The binder covered a largely helical surface of a mycobacterial TetR family transcriptional regulator. Aliphatic and aromatic side chains near the target's N-terminus formed one part of it, and a helix bearing leucines and arginines formed the other.

Target sequence: MGLFESQGYNETTIADIAAAAGVAPRTFFSYFASKDELLFDEAETRIGAAYAAIAERRSDDSVGEVLLRSLSDVIEAGHDFGGRHGELRARLIQTVPAIRGRALQLQVDAQREIARQLHDAYSDELDQITIGAVVGAFVGAVNGAVQAMYDTGAPADPETRSAVLRRAVEASLPSWATHPMSGAS

Starting minibinder, 64 residues: MTELERMLKTMKEYAAELTPEQREAGDGFIKIYEESDDPEKKLLVYEAFLIYAYMAMSANMAAQ

Co-folded model of the target and the binder:
Amino acid sequence: MGLFESQGYNETTIADIAAAAGVAPRTFFSYFASKDELLFDEAETRIGAAYAAIAERRSDDSVGEVLLRSLSDVIEAGHDFGGRHGELRARLIQTVPAIRGRALQLQVDAQREIARQLHDAYSDELDQITIGAVVGAFVGAVNGAVQAMYDTGAPADPETRSAVLRRAVEASLPSWATHPMSGAS
Amino acid sequence: MTELERMLKTMKEYAAELTPEQREAGDGFIKIYEESDDPEKKLLVYEAFLIYAYMAMSANMAAQ
Repeated sequence: MGLFESQGYNETTIADIAAAAGVAPRTFFSYFASKDELLFDEAETRIGAAYAAIAERRSDDSVGEVLLRSLSDVIEAGHDFGGRHGELRARLIQTVPAIRGRALQLQVDAQREIARQLHDAYSDELDQITIGAVVGAFVGAVNGAVQAMYDTGAPADPETRSAVLRRAVEASLPSWATHPMSGAS
Repeated sequence: MTELERMLKTMKEYAAELTPEQREAGDGFIKIYEESDDPEKKLLVYEAFLIYAYMAMSANMAAQ
């Protein structure tokens, strides 16, 4: 065992490989150091899309409809699910444990913030535990569906990707979350 | 197809998506991968490539 570092912490060896490939070590260290900022920015995009979908909701929009709209907006922005870039992000997370750990931390933080925003918007209709469960189901469904889509071959057309992903995620949510709010104004 | 062969195929597919300047480095990673006989080194090359390609494609998207 000793003091052997994980793959993510062995930056010097990876930088030597990058240098041999023609990438200056300083440039590559900058890329490697910046990955946390990039992952953070992508998480903030998800939180922002949820906020915008909440702000734009109609009085009879269900919590599931709001979440699904936010998903469509993230896909169209090309961040987490933009074809080859999103697939590459998923492979990087699968391959490098330190990056996976950071991505999971940011996912948990984003999930908590999205749930807080939804509770503020739906507190008269849904309790905090129910909202937390729905957001957890949504985030889990998105992550699972995205992973499966890239494992089986993501459609090249962004509209097709969005439709496939949205349909799979919608099918995974409880039925009450995807219907217009009954008795809502 | 072995996992090492899948990783090589994956590297080649992503390299094709890079700009000409970025692809020169991408091809460099692929060459080092192909020339190595050590599976552990191949994995490190693959990881370095994935980091490079991710940051390169992120930069391309920001430039749009």

All structures and binding changes described here were computed predictions, with nothing measured in a laboratory. Each trial made substitutions in the current lead, the best binder up to that point.

## Trial 1: positions 17 and 51

Predicted binding fell sharply with glutamate 17 to serine and isoleucine 51 to aspartate. In binder helix 1, Glu17 had formed a salt bridge with target Arg84, while Ile51 in helix 3 had rested against target Phe28 and Phe32. The variant could not be placed reliably. Burying a carboxylate among aromatic rings was probably costly, though the missing salt bridge may also have mattered.

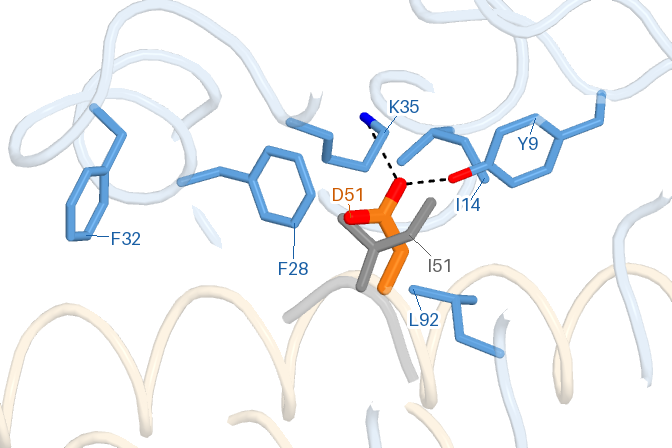
Isoleucine 51 to aspartate near target Phe28 and Phe32, with the old side chain gray, the new one orange and target residues blue. The close-ups each come from a single predicted structure, whose polar contacts are dashed; the text counts only contacts that most of the models share.

## Trial 2: positions 29 and 46

Phenylalanine 29 to proline and tyrosine 46 to arginine seemed to leave modelled affinity far lower. Phe29, in binder helix 2, had covered target Ile17, Ala18, Ala21 and Val23, and Tyr46 had met target Thr95. No dependable binding mode emerged. Proline plausibly both removed the hydrophobic cover and disturbed the helix.

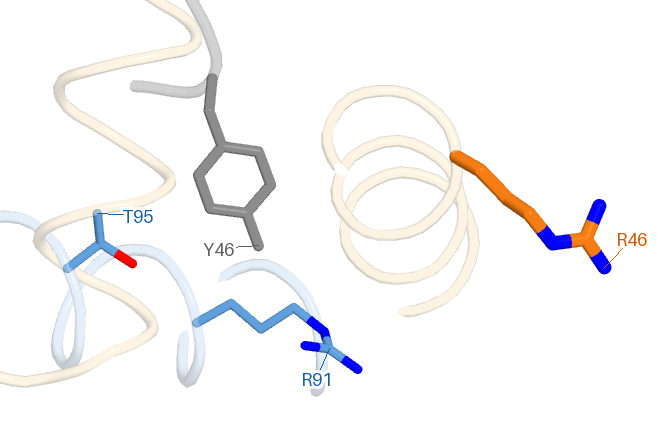
Tyrosine 46 to arginine, overlaid on the earlier pose, near target Arg91 and Thr95.

## Trial 3: positions 14 and 48

In the presence of tyrosine 14 to phenylalanine and alanine 48 to methionine, predicted binding appeared enhanced. Binder Phe14 gave up the tyrosine's hydrogen bonds but stayed against target Arg84, Glu87 and Leu88. Where Ala48 had reached only target Ile14, methionine also reached Ile17, Ala18 and Phe28, suggesting that its flexible chain filled spare hydrophobic space. Both substitutions were carried forward.

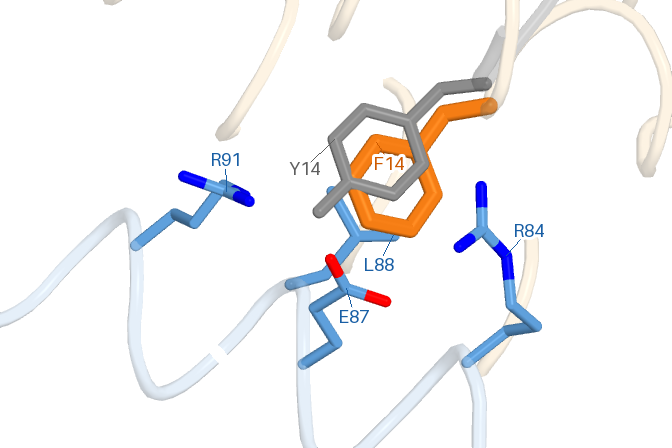
Tyrosine 14 to phenylalanine beside target Arg84, Glu87, Leu88 and Arg91.

## Trial 4: positions 14, 41 and 47

With phenylalanine 14 to tyrosine, lysine 41 to glutamate and glutamate 47 to serine, the binder was predicted to hold the target about as firmly. Its Tyr14 regained hydrogen bonds to target Glu87, Arg91 and the Leu88 backbone. Meanwhile, position 41 left target Ile17, and position 47 left target Thr95 and Val96. These effects may have cancelled, or each may have been small. The current lead was kept.

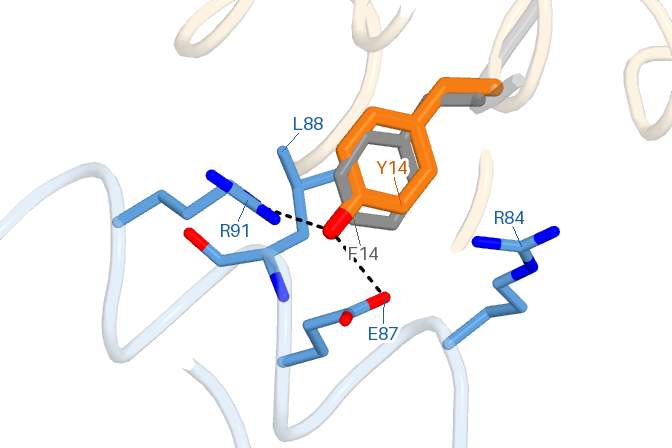
Phenylalanine 14 to tyrosine beside target Glu87, Leu88 and Arg91.

## Trial 5: positions 40 and 55

Changing glutamate 40 to phenylalanine and methionine 55 to isoleucine badly hurt computed binding. Position 40 traded a backbone hydrogen bond with target Tyr9 for packing against target Leu39, Ile99 and Arg102. Binder Met55 had lain along target Tyr31, Ser34 and Leu38, whereas the shorter, branched isoleucine only grazed Thr27 and Tyr31. The new packing apparently could not offset the losses.

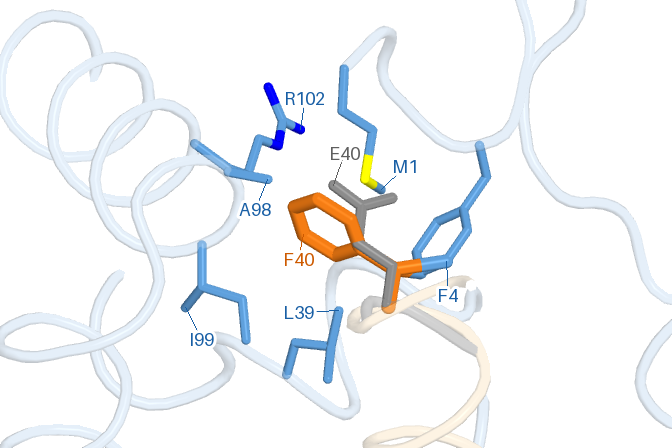
Glutamate 40 to phenylalanine near target Leu39, Ile99 and Arg102, with the old binder overlaid on the new pose.

## Trial 6: positions 43, 50 and 51

Predicted binding dropped steeply with leucine 43 to methionine, leucine 50 to phenylalanine and isoleucine 51 to glutamine. Position 43 had been marginal already. Binder Leu50 had sat against target Arg91 and Leu92, but the bulkier ring found no lasting contact. Gln51 lost target Phe4 and put a polar amide against target Phe28 and Phe32, probably a poor match.

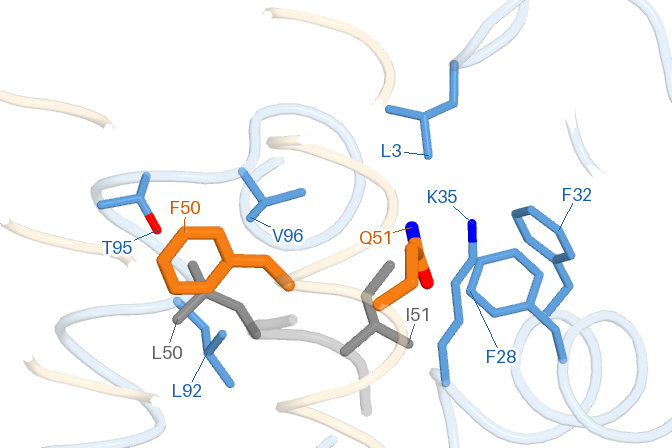
Isoleucine 51 to glutamine and leucine 50 to phenylalanine near target Phe28, Phe32 and Leu92.

## Trial 7: positions 13 and 44

Glutamate 13 to leucine and leucine 44 to tyrosine seemed to leave computed affinity lower. Binder Leu13 settled against target Arg84, which the glutamate had only brushed. Position 44 kept target Tyr9 but exchanged Phe4 and Ile17 for Thr13, suggesting that leucine fitted this nonpolar patch better than a long phenol.

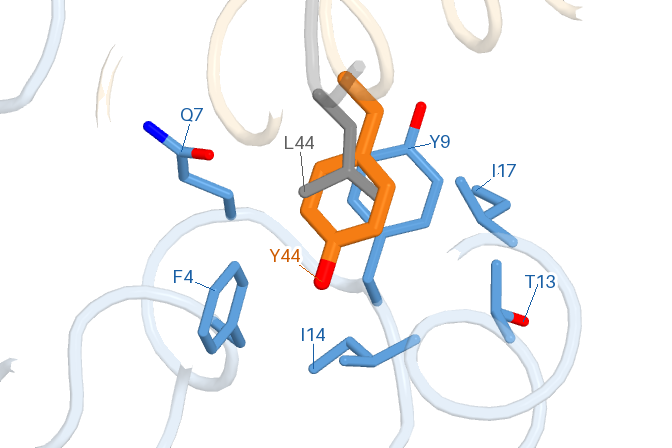
Leucine 44 to tyrosine among target Phe4, Tyr9, Thr13 and Ile17.

## Trial 8: positions 47, 51 and 52

In the presence of glutamate 47 to leucine, isoleucine 51 to valine and tyrosine 52 to leucine, modelled binding appeared diminished. Binder Leu47 kept the glutamate's neighbours. However, Val51 no longer reached target Phe4 or Phe28, and Leu52 merely skimmed target Val23 and Tyr31. The two smaller side chains probably left the interface underfilled.

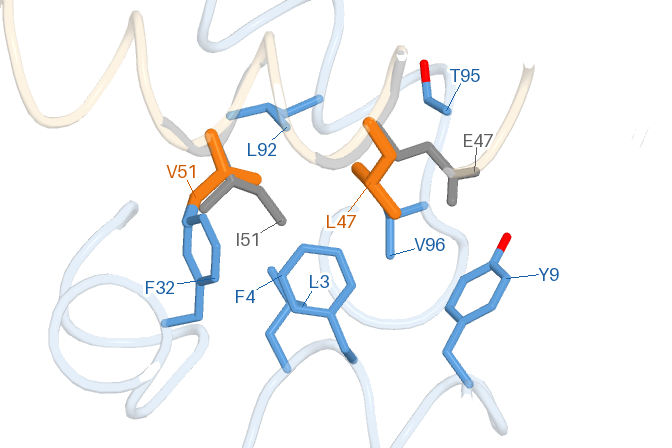
Glutamate 47 to leucine and isoleucine 51 to valine near target Phe4, Phe32, Thr95 and Val96.

## Trial 9: positions 44 and 54

With leucine 44 to alanine and tyrosine 54 to lysine, the binder was expected to hold the target less firmly. Its Ala44 lost target Phe4 and Ile17. Tyr54 had nestled among target Leu38, His85, Leu88, Arg89 and Leu92. Lysine kept the leucines and hydrogen-bonded to His85, but its slender chain was probably a poor replacement for the ring.

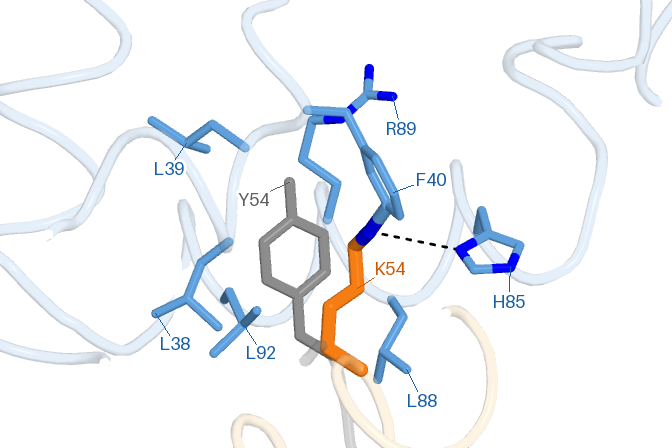
Tyrosine 54 to lysine among target Leu38, His85, Leu88 and Leu92.

## Trial 10: positions 52 and 61

Changing tyrosine 52 to phenylalanine and methionine 61 to alanine was roughly neutral for predicted binding. Binder Phe52 retained target Val23 and Tyr31, while position 61 let go of target His79 and His85. Both the hydroxyl and the methionine thus looked dispensable, although neither substitution was adopted here.

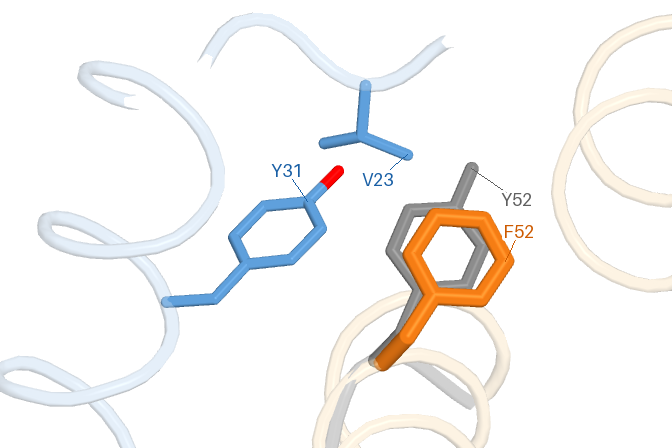
Tyrosine 52 to phenylalanine beside target Val23 and Tyr31.

## Trial 11: positions 17 and 25

Computed binding went down with glutamate 17 to arginine and alanine 25 to lysine. Binder Lys25 gained a hydrogen bond to the backbone of target Gly22, but Arg17 brought a positive charge close to target Arg84. Repulsion may have outweighed the new bond.

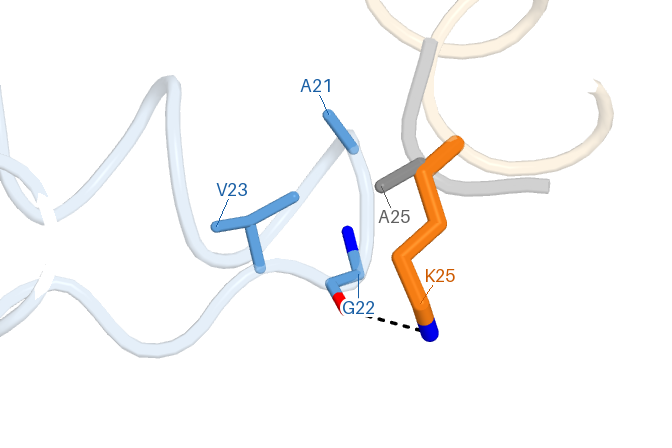
Alanine 25 to lysine beside target Ala21, Gly22 and Val23.

## Trial 12: positions 17 and 29

Glutamate 17 to lysine and phenylalanine 29 to glutamine seemed to leave predicted affinity much lower. The complex was too uncertain for new contacts to be read. Plausibly, lysine repelled target Arg84, while polar glutamine could not replace the ring that had covered target Ile17, Ala21 and Val23.

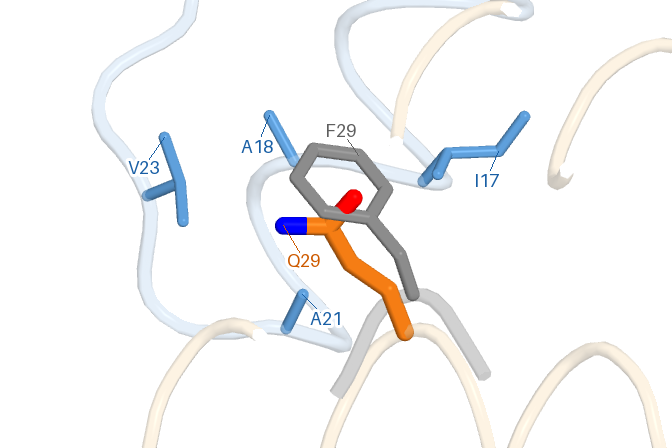
Phenylalanine 29 to glutamine near target Ile17, Ala18, Ala21 and Val23.

## Trial 13: positions 40, 45 and 52

In the presence of glutamate 40 to tyrosine, valine 45 to threonine and tyrosine 52 to histidine, modelled binding appeared greatly diminished. Binder Tyr40 hydrogen-bonded to the target backbone from Gly8 to Asn10, but Thr45 scarcely reached target Ile17, and His52 left target Val23 and Tyr31 for Phe28. The binder shifted, pulling its Phe14 from target Arg84 and Glu87. New hydrogen bonds apparently did not repay the disrupted packing.

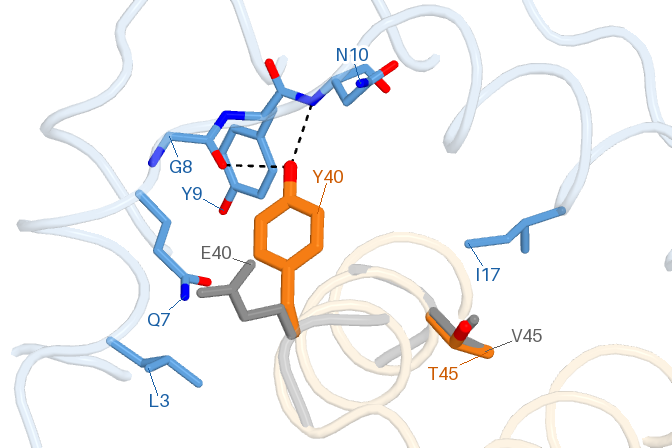
Glutamate 40 to tyrosine and valine 45 to threonine near target Gly8, Tyr9 and Ile17, with the old binder overlaid on the new pose.

## Trial 14: positions 40 and 51

With glutamate 40 to tyrosine and isoleucine 51 to valine, the modelled binder held the target far less firmly. Position 40 lost its backbone hydrogen bond with target Tyr9, and Val51 exchanged target Phe4 for Tyr31. The binder shifted again, casting suspicion on the tyrosine shared with the previous trial, though it was never tested alone.

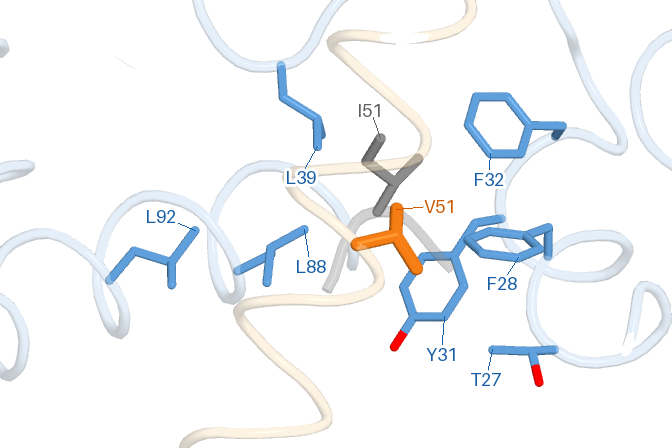
Isoleucine 51 to valine near target Phe28, Tyr31 and Phe32.

## Trial 15: positions 41, 45 and 53

Changing lysine 41 to glutamate, valine 45 to leucine and alanine 53 to asparagine severely hurt predicted binding. The binder docked differently: positions 41 and 45 moved from target Ile17 to Leu88, and position 53 went the opposite way. Its Glu41 formed a salt bridge with target Arg91, but such a rearrangement obscured which substitution was responsible.

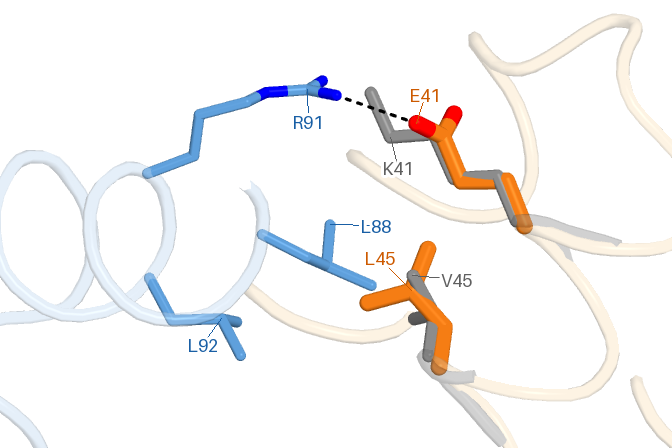
Lysine 41 to glutamate and valine 45 to leucine near target Leu88, Arg91 and Leu92, with the old binder overlaid on the new pose.

## Trial 16: positions 14, 50 and 52

Predicted binding declined with phenylalanine 14 to glycine, leucine 50 to alanine and tyrosine 52 to phenylalanine. Binder Gly14 kept only a glancing contact with target Leu88, and Ala50 lost target Arg91. Since Phe52 preserved its contacts, the two truncations were the likelier cause, and glycine may also have loosened helix 1.

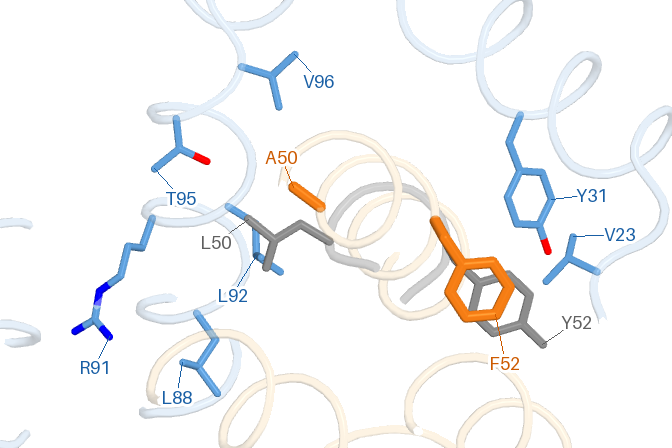
Tyrosine 52 to phenylalanine and leucine 50 to alanine near target Val23, Tyr31, Arg91 and Leu92.

## Trial 17: positions 48 and 54

Methionine 48 to alanine and tyrosine 54 to phenylalanine seemed to leave computed affinity lower. Binder Ala48 lost target Ile14, Ile17 and Ala18. Phe54 kept the ring's packing but lacked the hydrogen bond to target Glu42. That bond had also vanished in the neutral trial 4, so losing methionine was the more likely cause.

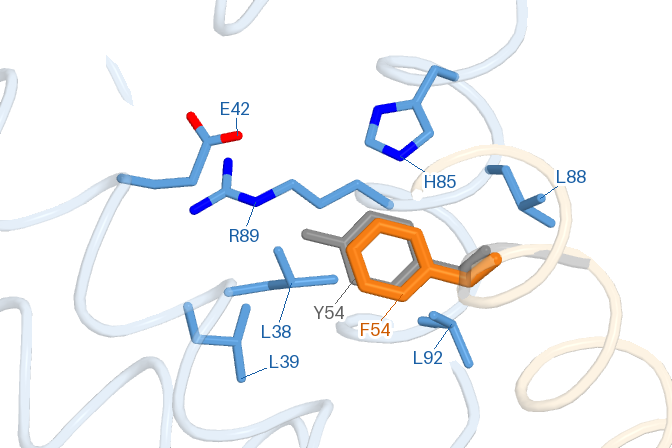
Tyrosine 54 to phenylalanine among target Leu38, Glu42, His85 and Leu92.

## Trial 18: positions 47, 52 and 59

In the presence of glutamate 47 to glutamine, tyrosine 52 to phenylalanine and alanine 59 to tyrosine, predicted binding appeared enhanced. Binder Gln47 stayed against target Phe4, Thr95 and Val96 and added hydrogen bonds to target Gln7 and the Thr95 backbone. Phe52 kept its partners, and Tyr59 made no persistent contact. An amide can donate hydrogen bonds where a carboxylate cannot, offering a plausible but unproven explanation. All three substitutions were kept.

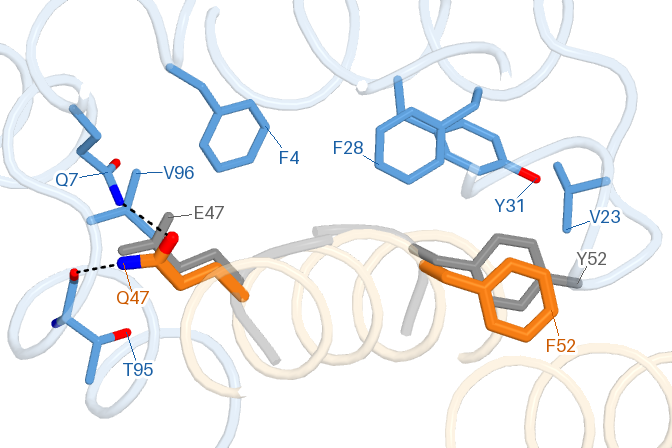
Glutamate 47 to glutamine and tyrosine 52 to phenylalanine near target Gln7, Val23, Tyr31 and Thr95.

## The resulting design

The best design combined the substitutions of trials 3 and 18. It was predicted to bind far better than the starting binder, through a confidently modelled interface.

Final sequence: MTELERMLKTMKEFAAELTPEQREAGDGFIKIYEESDDPEKKLLVYQMFLIFAYMAMSYNMAAQ

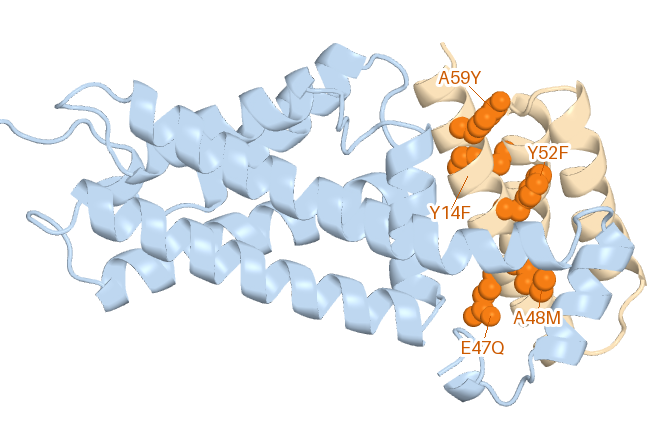
The final complex, with the target pale blue, the binder pale orange and side chains that differ from the start as orange spheres.

The predictions favored a well-filled hydrophobic face on binder helix 3: Leu44, Met48 and Ile51 against the target patch around Phe4, Ile17 and Phe28, with Leu50 on target Leu92 and Met55 on target Tyr31. They also favored aromatic rings at binder positions 14, 29, 52 and 54, with no evident need for a hydroxyl at 14 or 52. The preferred polar residues were glutamine at 47, glutamate at 17 opposite target Arg84, and glutamate at 40 beside target Tyr9.

Variants fared worse in the predictions when they carried a positive charge at 17, an aromatic at 40, a polar residue at 29 or 51, or smaller side chains at the main packing positions. Because substitutions were always tested in groups, each of these preferences remained an inference.